# Substitutions in a nanobody against a DUF1918 protein

The starting design is a 126-residue nanobody that lays its CDR3 loop along a strand of its target, a DUF1918 domain-containing protein from Actinomycetes. All structures and binding effects here are computed, and would need confirming by experiment.

Target: MRAHVGDWLVVESRHLDEHVRRGRIVRMDHPDGTPPYVVHWTEDDRETLFFPGPETHVQPEERVRHTA

Starting design: EVQLVESGGGLVQPGGSLRLSCAASGRTFSDLVMAWYRQAPGKGRELVAGIGPGGSTGYADSVKGRFTISRDNAKNTLYLQMNSLRPEDTAVYYCAAGEYSGGGFGVDLGDENDYWGQGTLVTVSS

Folding the sequences together gives this model.
């Protein structure tokens, strides 16, 4: 996975009662765009050092026209 | 149900090195994101470094290039190698752990993680 500061992470779950979670990358340690990322989560307004699992998708900042 | 015990703190001169250890028990260590935090006298607790289950790492800017986080899953042990120590590194160092959440693993940059150790004191002074 590769991303840039300002990109969105969309975290999906295969469990029926789990919500899609969205966070914006506000800092990252690796110049090549690999995890982990410091992520600001919209759901709870917290920042975490986040290590994405296989159910996480990157939504590039410059293409976020149709979503919140 | 995870217990974390830090060790390896002590008094060291500026420019010196020190290696901290954190022994984990209770749960499978490989399921956790592990992190080191520190708290200087009169200050809030701050993230120093984190390491994911697969071994990828992240560091606070103030310690990049000087500190190295690592883990040994066979021994259920987290390490922090601290080189080129400065007086401002003086703090109580805490081991912390975060569990799987929402398709990944994270540690809160504040102090809202699930599991904490008791801390080990590092003093950097002439």
């Amino acid at each position: 996975m590769r991303a840039h500061v300002g990109d969105w992470l969309v975290v999906e779950s295969r469990h029926l009662d789990e919500h899609v979670r969205r966070g914006r990358i506000v800092r990252m340690d690796h110049p090549d765009g690999t995890p982990p990322y410091v992520v600001h989560w919209t759901e709870d307004d917290r920042e975490t050092l986040f290590f994405p699992g296989p159910e996480t998708h990157v939504q590039p900042e410059e293409r976020v026209r149709h979503t919140a | 149900e995870v217990q974390l015990v830090e060790s390896g703190g002590g008094l060291v001169q500026p420019g010196g090195s020190l290696r901290l250890s954190c022994a984990a028990s209770g749960r499978t260590f490989s399921d956790l994101v592990m992190a080191w935090y520190r708290q200087a006298p009169g200050k809030g607790r701050e993230l120093v470094a984190g390491i994911g289950p697969g071994g990828s790492t992240g560091y606070a800017d103030s310690v990049k290039g000087r500190f190295t986080i690592s883990r040994d899953n066979a021994k259920n042990t987290l390490y922090l190698q601290m080189n080129s120590l400065r007086p401002e590194d003086t703090a109580v160092y805490y081991c912390a752990a975060g569990e799987y959440s929402g398709g990944g693993f994270g540690v809160d940059l504040g102090d809202e993680n699930d599991y904490w150790g008791q801390g080990t004191l590092v003093t950097v002074s002439s």

Numbering is sequential along each chain, rather than by an antibody scheme. Binder Gly103, Phe105, Val107 and Leu109 form backbone-to-backbone hydrogen bonds with target Gly53, Phe51, Leu49 and Glu47, respectively. Binder Val33 and Leu47 rest against target Phe51 and Leu49, while binder Lys64 and Glu112 form salt bridges with target Asp29 and Arg46. This design is the initial lead, and each candidate modifies the current lead.

## 1. p.Gly52Trp

Binder Gly52, in CDR2, grazes target Phe51. How would binding shift if the binder took on p.Gly52Trp?

Prediction: It would likely weaken, so the lead stands. No reliable binding arrangement emerges, perhaps because the bulky indole ring cannot fit where glycine sits.

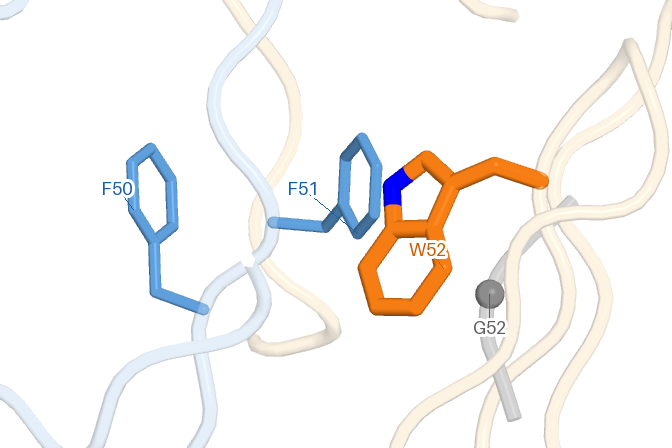
Binder p.Gly52Trp beside target Phe50 and Phe51, with the old side chain gray, the new one orange and target residues blue. Dashes in these pictures mark polar contacts in a single prediction; the discussion ignores those that don't recur across predictions.

## 2. p.Val107Ile

Binder Val107, in CDR3, pairs its backbone with target Leu49. Would p.Val107Ile disrupt binding?

Prediction: No, binding looks undisturbed, and the lead is unchanged. Isoleucine keeps the backbone bond and reaches target Phe51. Both residues are beta-branched and suit strands, which may make them interchangeable here.

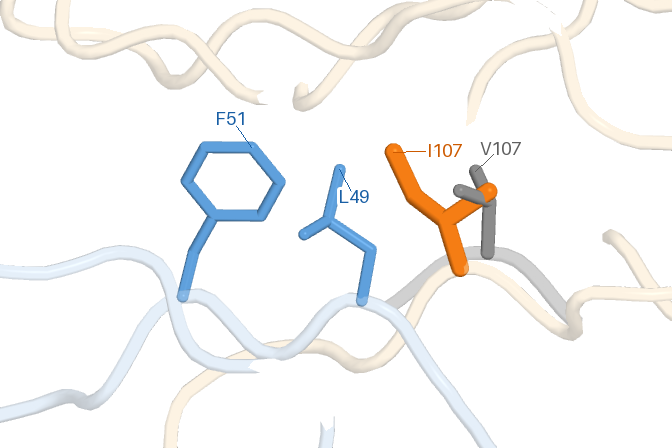
Binder p.Val107Ile with target Leu49 and Phe51.

## 3. p.Gly52Val

Binder Gly52 has only glancing contact with target Phe51. Does p.Gly52Val strengthen or weaken the complex?

Prediction: It weakens the modelled complex and is dropped. The binder cannot be placed with confidence. Valine is much smaller than tryptophan, so even modest bulk seems unwelcome.

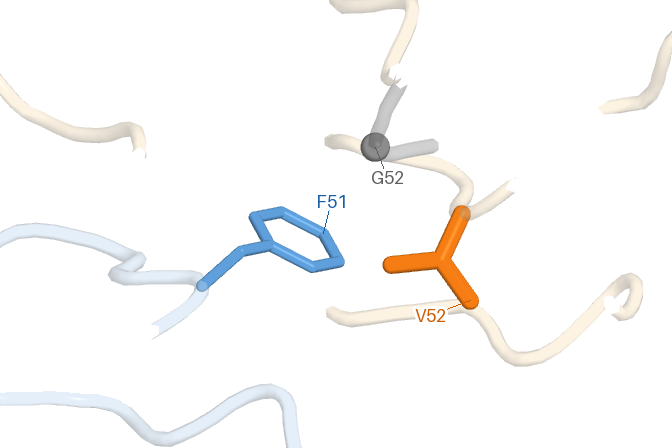
Binder p.Gly52Val beside target Phe51.

## 4. p.Gly52Arg

How would you characterise the impact on the bound state of p.Gly52Arg, at the same binder glycine beside target Phe51?

Prediction: The bound state is greatly destabilised, and the lead stays. Placement is again uncertain. Aromatic, aliphatic and charged replacements all lose, suggesting a need for glycine's small size or backbone freedom.

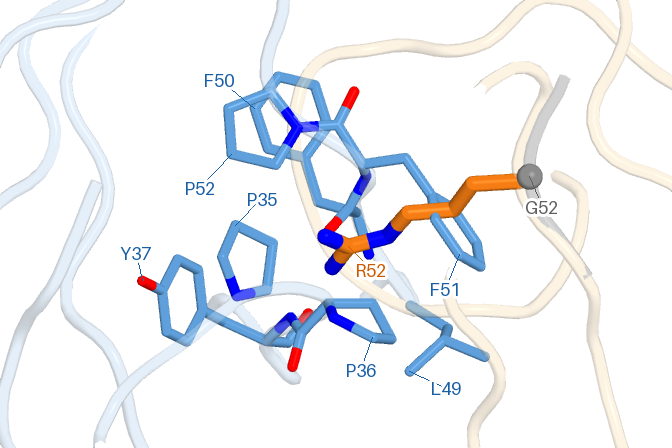
Binder p.Gly52Arg, overlaid on the earlier pose, near target Pro35 to Tyr37 and Leu49 to Pro52.

## 5. p.Gly103Lys + p.Gly104Ser

In CDR3, binder Gly103 hydrogen-bonds through its backbone to target Gly53 and Thr56, while binder Gly104 skims target Phe50 to Gly53. Say whether p.Gly103Lys + p.Gly104Ser hurts or helps binding.

Prediction: Neither, and the pair is not kept. The binder shifts, leaving Lys103 without a steady partner and Ser104 brushing target Gly53 to Glu55. Backbone pairing with target Phe51 and Leu49 is lost, but binder Phe105 now meets target Val11, Glu12 and Thr56, possibly compensating.

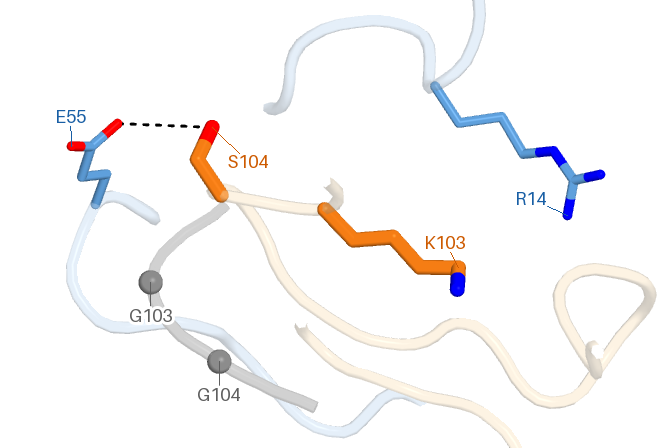
Binder p.Gly103Lys + p.Gly104Ser near target Arg14 and Glu55, with the old binder overlaid on the new pose.

## 6. p.Gly102Arg

Binder Gly102, in CDR3, lightly contacts target Val11 and Thr56. How would binding shift with p.Gly102Arg?

Prediction: It would probably strengthen, and this candidate becomes the current lead. Arg102 forms salt bridges with target Glu43 and Asp44, and lies against target Arg21 with a backbone hydrogen bond to it. The acidic partners plausibly offset repulsion between the arginines. Binder Tyr100 also engages target Glu55, and binder Phe105 settles against target Phe51.

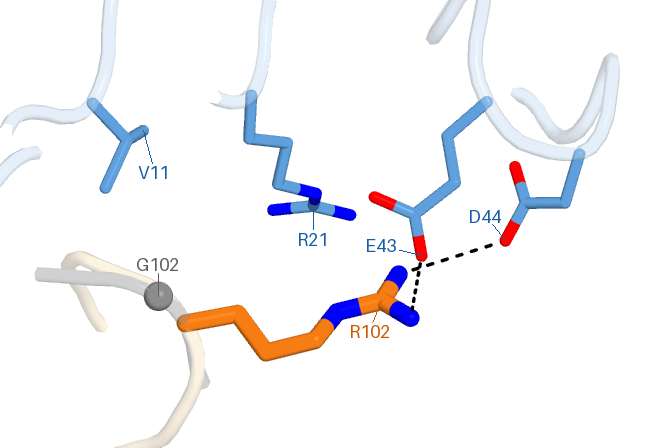
Binder p.Gly102Arg with target Val11, Arg21, Glu43 and Asp44.

## 7. p.Gly106Ala + p.Leu109Asn

In CDR3, binder Gly106 grazes target Leu49 and Phe50. Binder Leu109 nestles against target Val38, Glu47, Thr48 and Leu49, pairing backbones with Glu47. Would p.Gly106Ala + p.Leu109Asn disrupt binding?

Prediction: Yes, severely, so the lead stands. No dependable arrangement is found. Polar asparagine may forfeit leucine's hydrophobic packing, but the effects of the two substitutions cannot be separated.

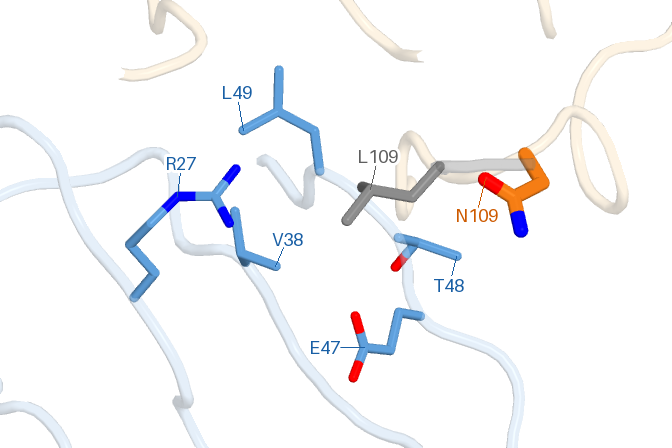
Binder p.Leu109Asn, overlaid on the earlier pose, with target Arg27, Val38 and Glu47 to Leu49.

## 8. p.Tyr59Phe

Binder Tyr59, in CDR2, makes a backbone hydrogen bond to target Asp29. Does p.Tyr59Phe strengthen or weaken the complex?

Prediction: It does neither and is not adopted. Phe59 keeps that bond and adds a backbone bond to target Arg27. The tyrosine hydroxyl appears dispensable, as fits a main-chain contact.

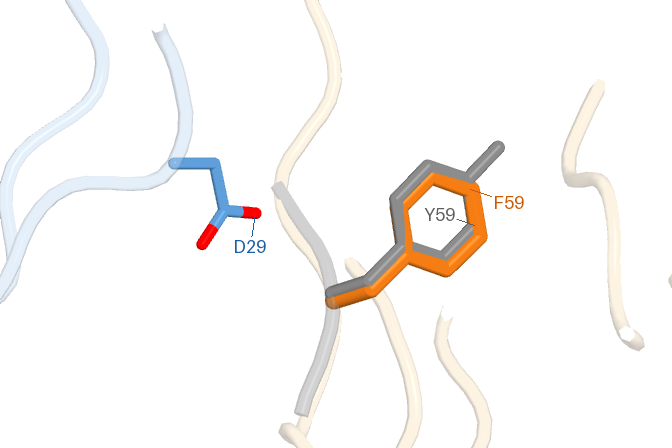
Binder p.Tyr59Phe beside target Asp29.

## 9. p.Gly50Ser

Binder Gly50, in CDR2, just reaches target Leu49 and Phe51. How would you characterise the impact of p.Gly50Ser on the bound state?

Prediction: It is destabilised, and glycine stays. Ser50 presses against target Leu49, and binder Ser56 gains a hydrogen bond to the backbone of target Pro35. Crowding a polar hydroxyl against a hydrophobic patch may cost more than these contacts return.

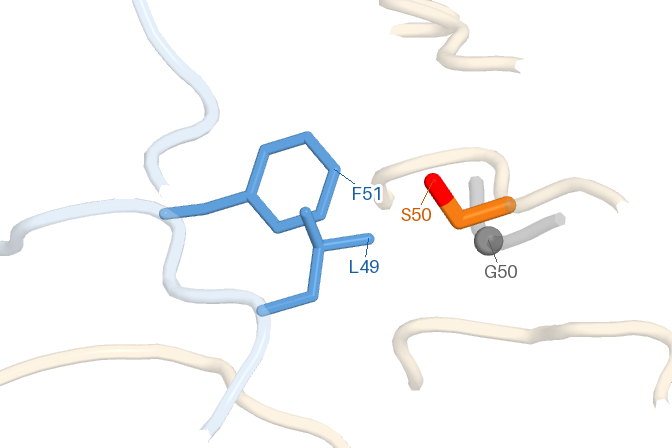
Binder p.Gly50Ser with target Leu49 and Phe51.

## 10. p.Gly103Lys

The backbone of binder Gly103 bonds to target Gly53 and Thr56. Say whether p.Gly103Lys alone hurts or helps binding.

Prediction: It hurts, and the lead is unchanged. Lys103 finds no lasting contact and the binder moves. Its Tyr100 trades target Glu55 for Pro52, while its Asp61 forms a salt bridge with target Arg27. Glycine probably supports the original loop shape. Candidate 5 also shifts, without a net predicted cost, but it carries Ser104 and lacks Arg102.

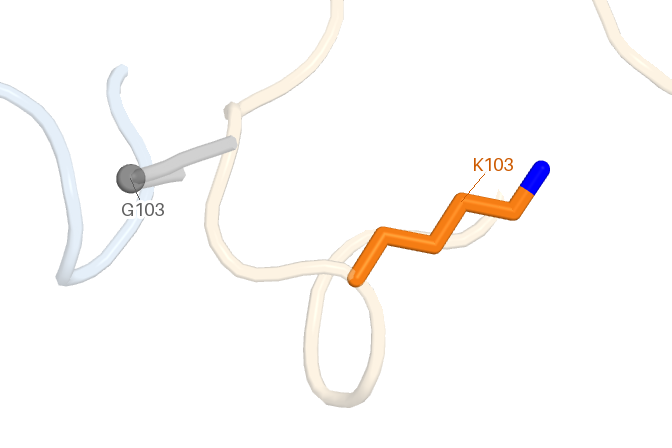
Binder p.Gly103Lys, with the old binder overlaid on the new pose and no target residue near enough to draw.

## 11. p.Asp108Trp

Binder Asp108, in CDR3, sits loosely beside target Arg46, Glu47 and Thr48. How would binding shift if the binder took on p.Asp108Trp?

Prediction: It would likely weaken sharply, so aspartate stays. Trp108 lies against target Arg21 and Trp41, but the binder is repositioned and its Tyr100 leaves target Glu55 for Pro52. Both added bulk and lost negative charge may contribute.

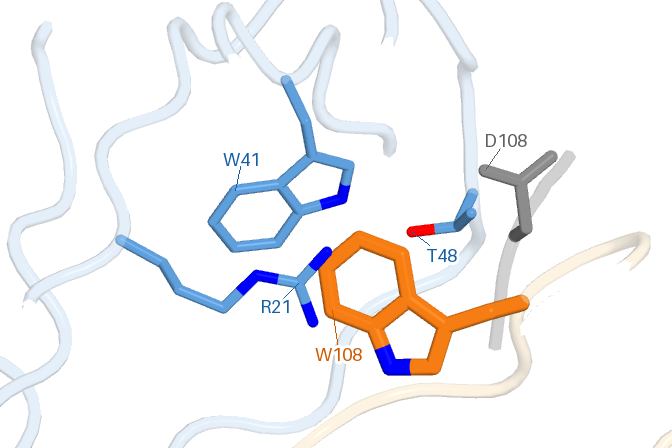
Binder p.Asp108Trp near target Arg21, Trp41 and Thr48, with the old binder overlaid on the new pose.

## 12. p.Asp108Lys

Would p.Asp108Lys, at the same binder aspartate skirting target Arg46 to Thr48, disrupt binding?

Prediction: Yes, binding is impaired, and the lead stands. Lys108 keeps faint contact with target Glu47 and Thr48 but none with Arg46. Together with the tryptophan result, this suggests that the target arginine favors an acidic neighbour.

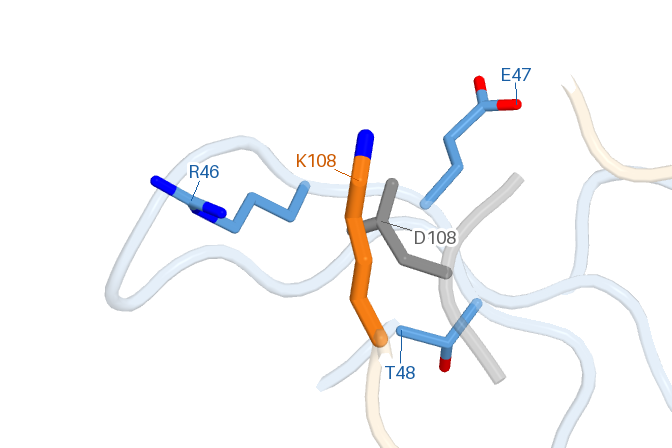
Binder p.Asp108Lys with target Arg46, Glu47 and Thr48.

## 13. p.Gly58Ala + p.Glu112Asp

Binder Gly58, in CDR2, brushes target Asp29, Pro36 and Leu49. In the current lead, CDR3 Glu112 rests against target Arg46. Does p.Gly58Ala + p.Glu112Asp strengthen or weaken the complex?

Prediction: It strengthens it, and both substitutions join the lead. Ala58 fits against target Asp29 and Leu49, while Asp112 keeps the contact with target Arg46 and adds a salt bridge. A filled gap, a better-placed charge or both could be responsible.

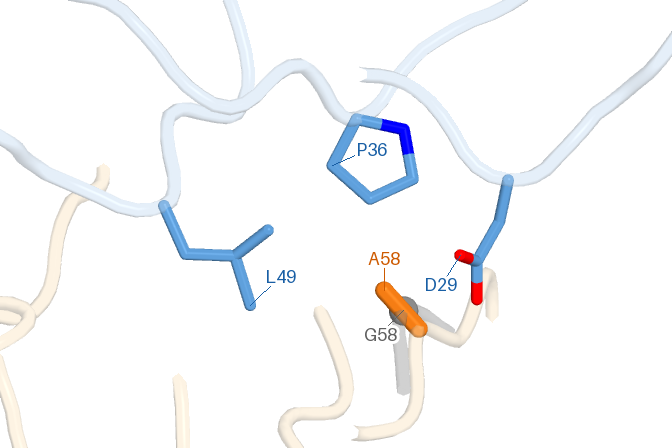
Binder p.Gly58Ala with target Asp29, Pro36 and Leu49.

## 14. p.Phe105Gly

Binder Phe105, in CDR3, meets target Phe51 through both packing and backbone pairing. How would you characterise the impact of p.Phe105Gly on the bound state?

Prediction: It is strongly destabilised, and phenylalanine stays. The binder has no well-defined placement. Glycine removes the aromatic surface and probably loosens the segment that pairs with the target strand.

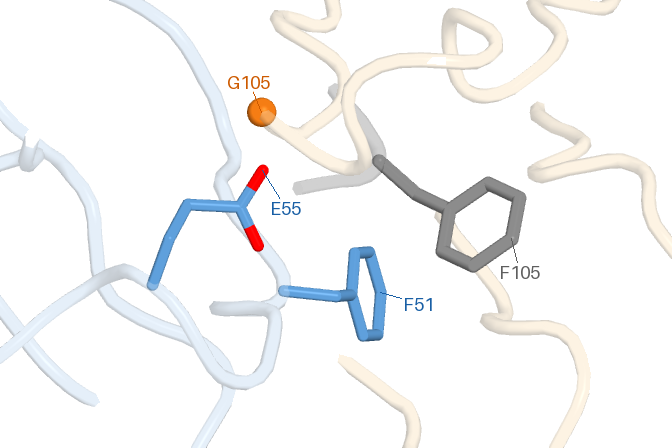
Binder p.Phe105Gly, overlaid on the earlier pose, with target Phe51 and Glu55.

## 15. p.Val107Leu

Binder Val107 now leans on target Leu49 as well as bonding to its backbone. Say whether p.Val107Leu hurts or helps binding.

Prediction: It helps and is carried forward. Leu107 keeps both interactions, while binder Leu109 loses its packing against target Val38 and Leu49. These contacts do not explain the gain. Since isoleucine is neutral in an earlier background, shape may matter more than size.

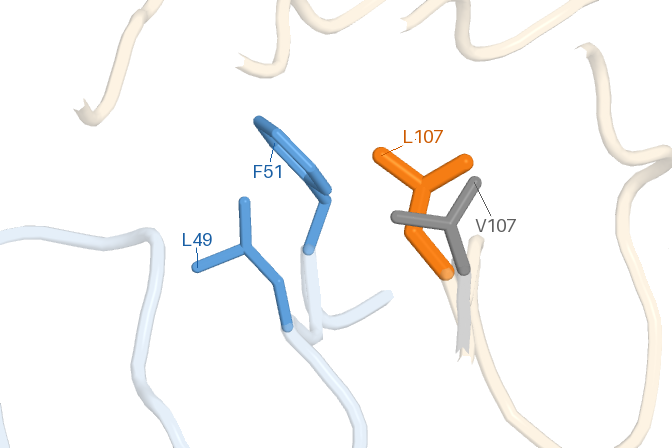
Binder p.Val107Leu with target Leu49 and Phe51.

## 16. p.Tyr59Leu

Binder Tyr59 still bonds through its backbone to target Asp29. How would binding shift with p.Tyr59Leu?

Prediction: It would probably not shift, so tyrosine stays. Leu59 preserves the bond, although binder Arg102 loses its salt bridge to target Glu43. As with phenylalanine, the main chain seems to be what matters here.

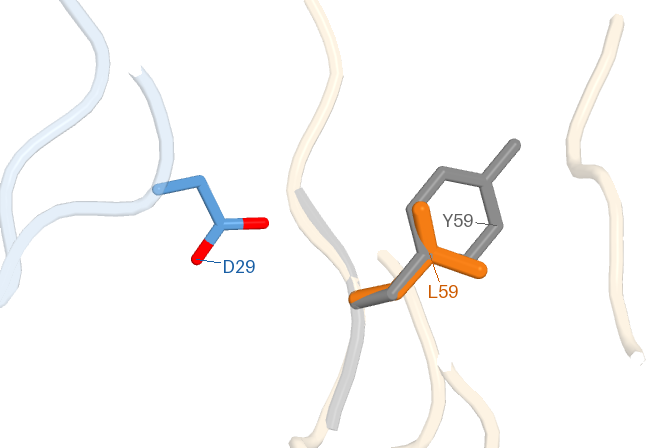
Binder p.Tyr59Leu beside target Asp29.

## 17. p.Tyr100His + p.Arg102Asn

In CDR3, binder Tyr100 lies against target Gly53 and Glu55, hydrogen-bonding to the latter. Binder Arg102 engages target Arg21 and forms a salt bridge with target Glu43. Would p.Tyr100His + p.Arg102Asn disrupt binding?

Prediction: Yes, greatly, and the pair is dropped. His100 only grazes target Glu55, and Asn102 scarcely reaches target Val11, Arg21 and Phe50. The shorter side chains probably cannot sustain the polar contacts, though each one's share of the loss is unknown.

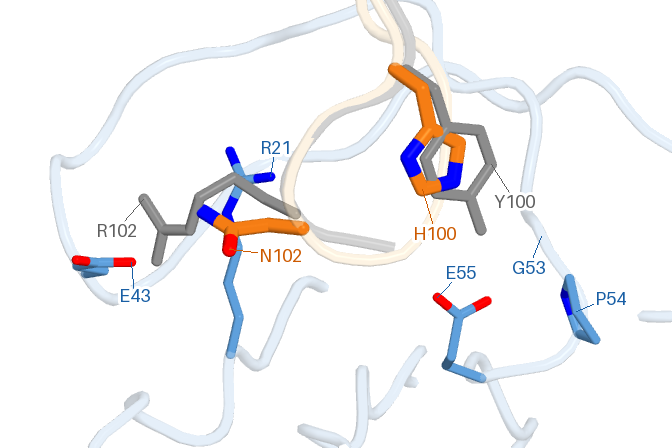
Binder p.Tyr100His + p.Arg102Asn with target Arg21, Glu43 and Gly53 to Glu55.

## 18. p.Tyr100Met

Binder Tyr100 contacts the target loop at Gly53 and Glu55. Does p.Tyr100Met strengthen or weaken the complex?

Prediction: It weakens it, and the lead stands. Met100 rests on target Phe51 instead, without the hydrogen bond to target Glu55. Binder Arg102 also loses its packing against target Arg21 and its bridge to Glu43, so tyrosine may help organise this part of CDR3.

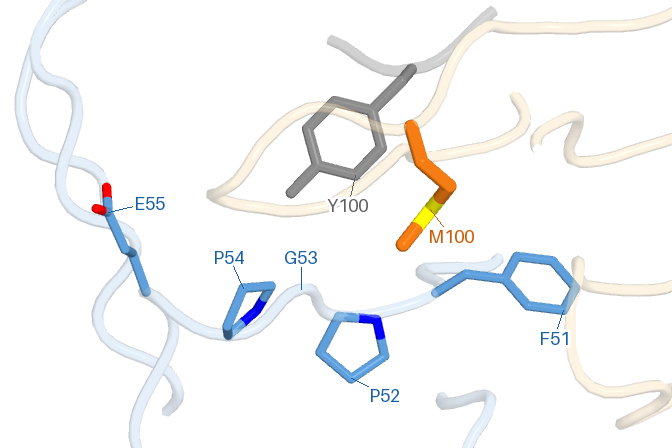
Binder p.Tyr100Met with target Phe51 to Glu55.

## 19. p.Gly106Glu

Binder Gly106 makes only slight contact with target Leu49 and Phe50. How would you characterise the impact of p.Gly106Glu on the bound state?

Prediction: It is stabilised, and this candidate takes the lead. Glu106 forms a salt bridge with target Arg21, hydrogen-bonds to target Thr48 and lies against Thr48 and Phe50. Binder Gly103 adds a backbone bond to target Glu55. Glutamate seems to have the length to cross the strand and the charge to suit the arginine beyond.

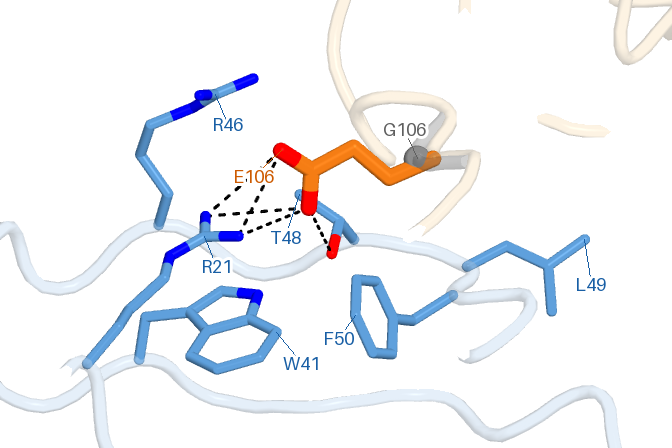
Binder p.Gly106Glu with target Arg21, Trp41, Arg46 and Thr48 to Phe50.

## What this target wants from a binder

Candidate 19 is the best overall, with predicted binding far better than the start. It carries p.Gly58Ala + p.Gly102Arg + p.Gly106Glu + p.Val107Leu + p.Glu112Asp.

Final design: EVQLVESGGGLVQPGGSLRLSCAASGRTFSDLVMAWYRQAPGKGRELVAGIGPGGSTAYADSVKGRFTISRDNAKNTLYLQMNSLRPEDTAVYYCAAGEYSRGGFELDLGDDNDYWGQGTLVTVSS

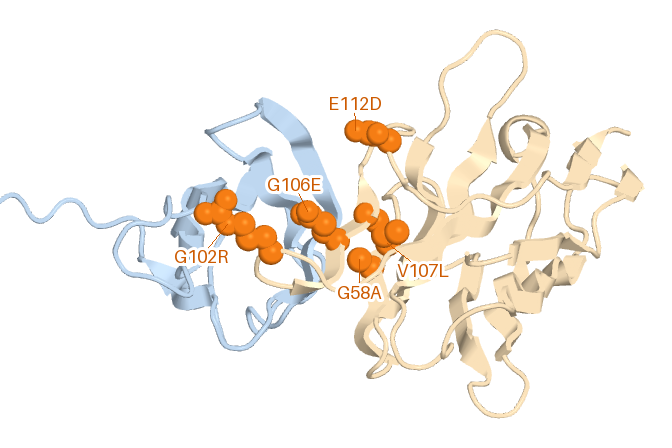
The whole final complex, with the target pale blue, the binder pale orange and side chains that differ from the start as orange spheres.

The predictions favor a CDR3 whose backbone pairs with target Glu47, Leu49, Phe51 and Gly53. Along it, they favor hydrophobic binder residues: Phe105, Leu107 and probably Leu109, which is only changed as part of a pair. Binder Val33 and Leu47 help cover target Phe51 and Leu49.

Around this core, the predictions favor complementary polar groups: binder Tyr100 for target Glu55, binder Glu106 for target Arg21 and Thr48, and binder Asp108, which forms a salt bridge with target Arg46 in the final model. Binder Arg102 is favored too, and keeps its packing and backbone bond with target Arg21, although its earlier salt bridges are not among the final contacts. Binder Ala58 and Asp112 are supported only together, while position 59 accepts tyrosine, phenylalanine or leucine.

In the binder, the predictions argue against adding side chains at Gly50 or Gly52, placing lysine alone at Gly103, removing the ring of Tyr100 or Phe105, and putting bulk or positive charge at Asp108. They favor replacing a glycine where the new side chain has both room and a suitable partner, and leaves the backbone pairing intact.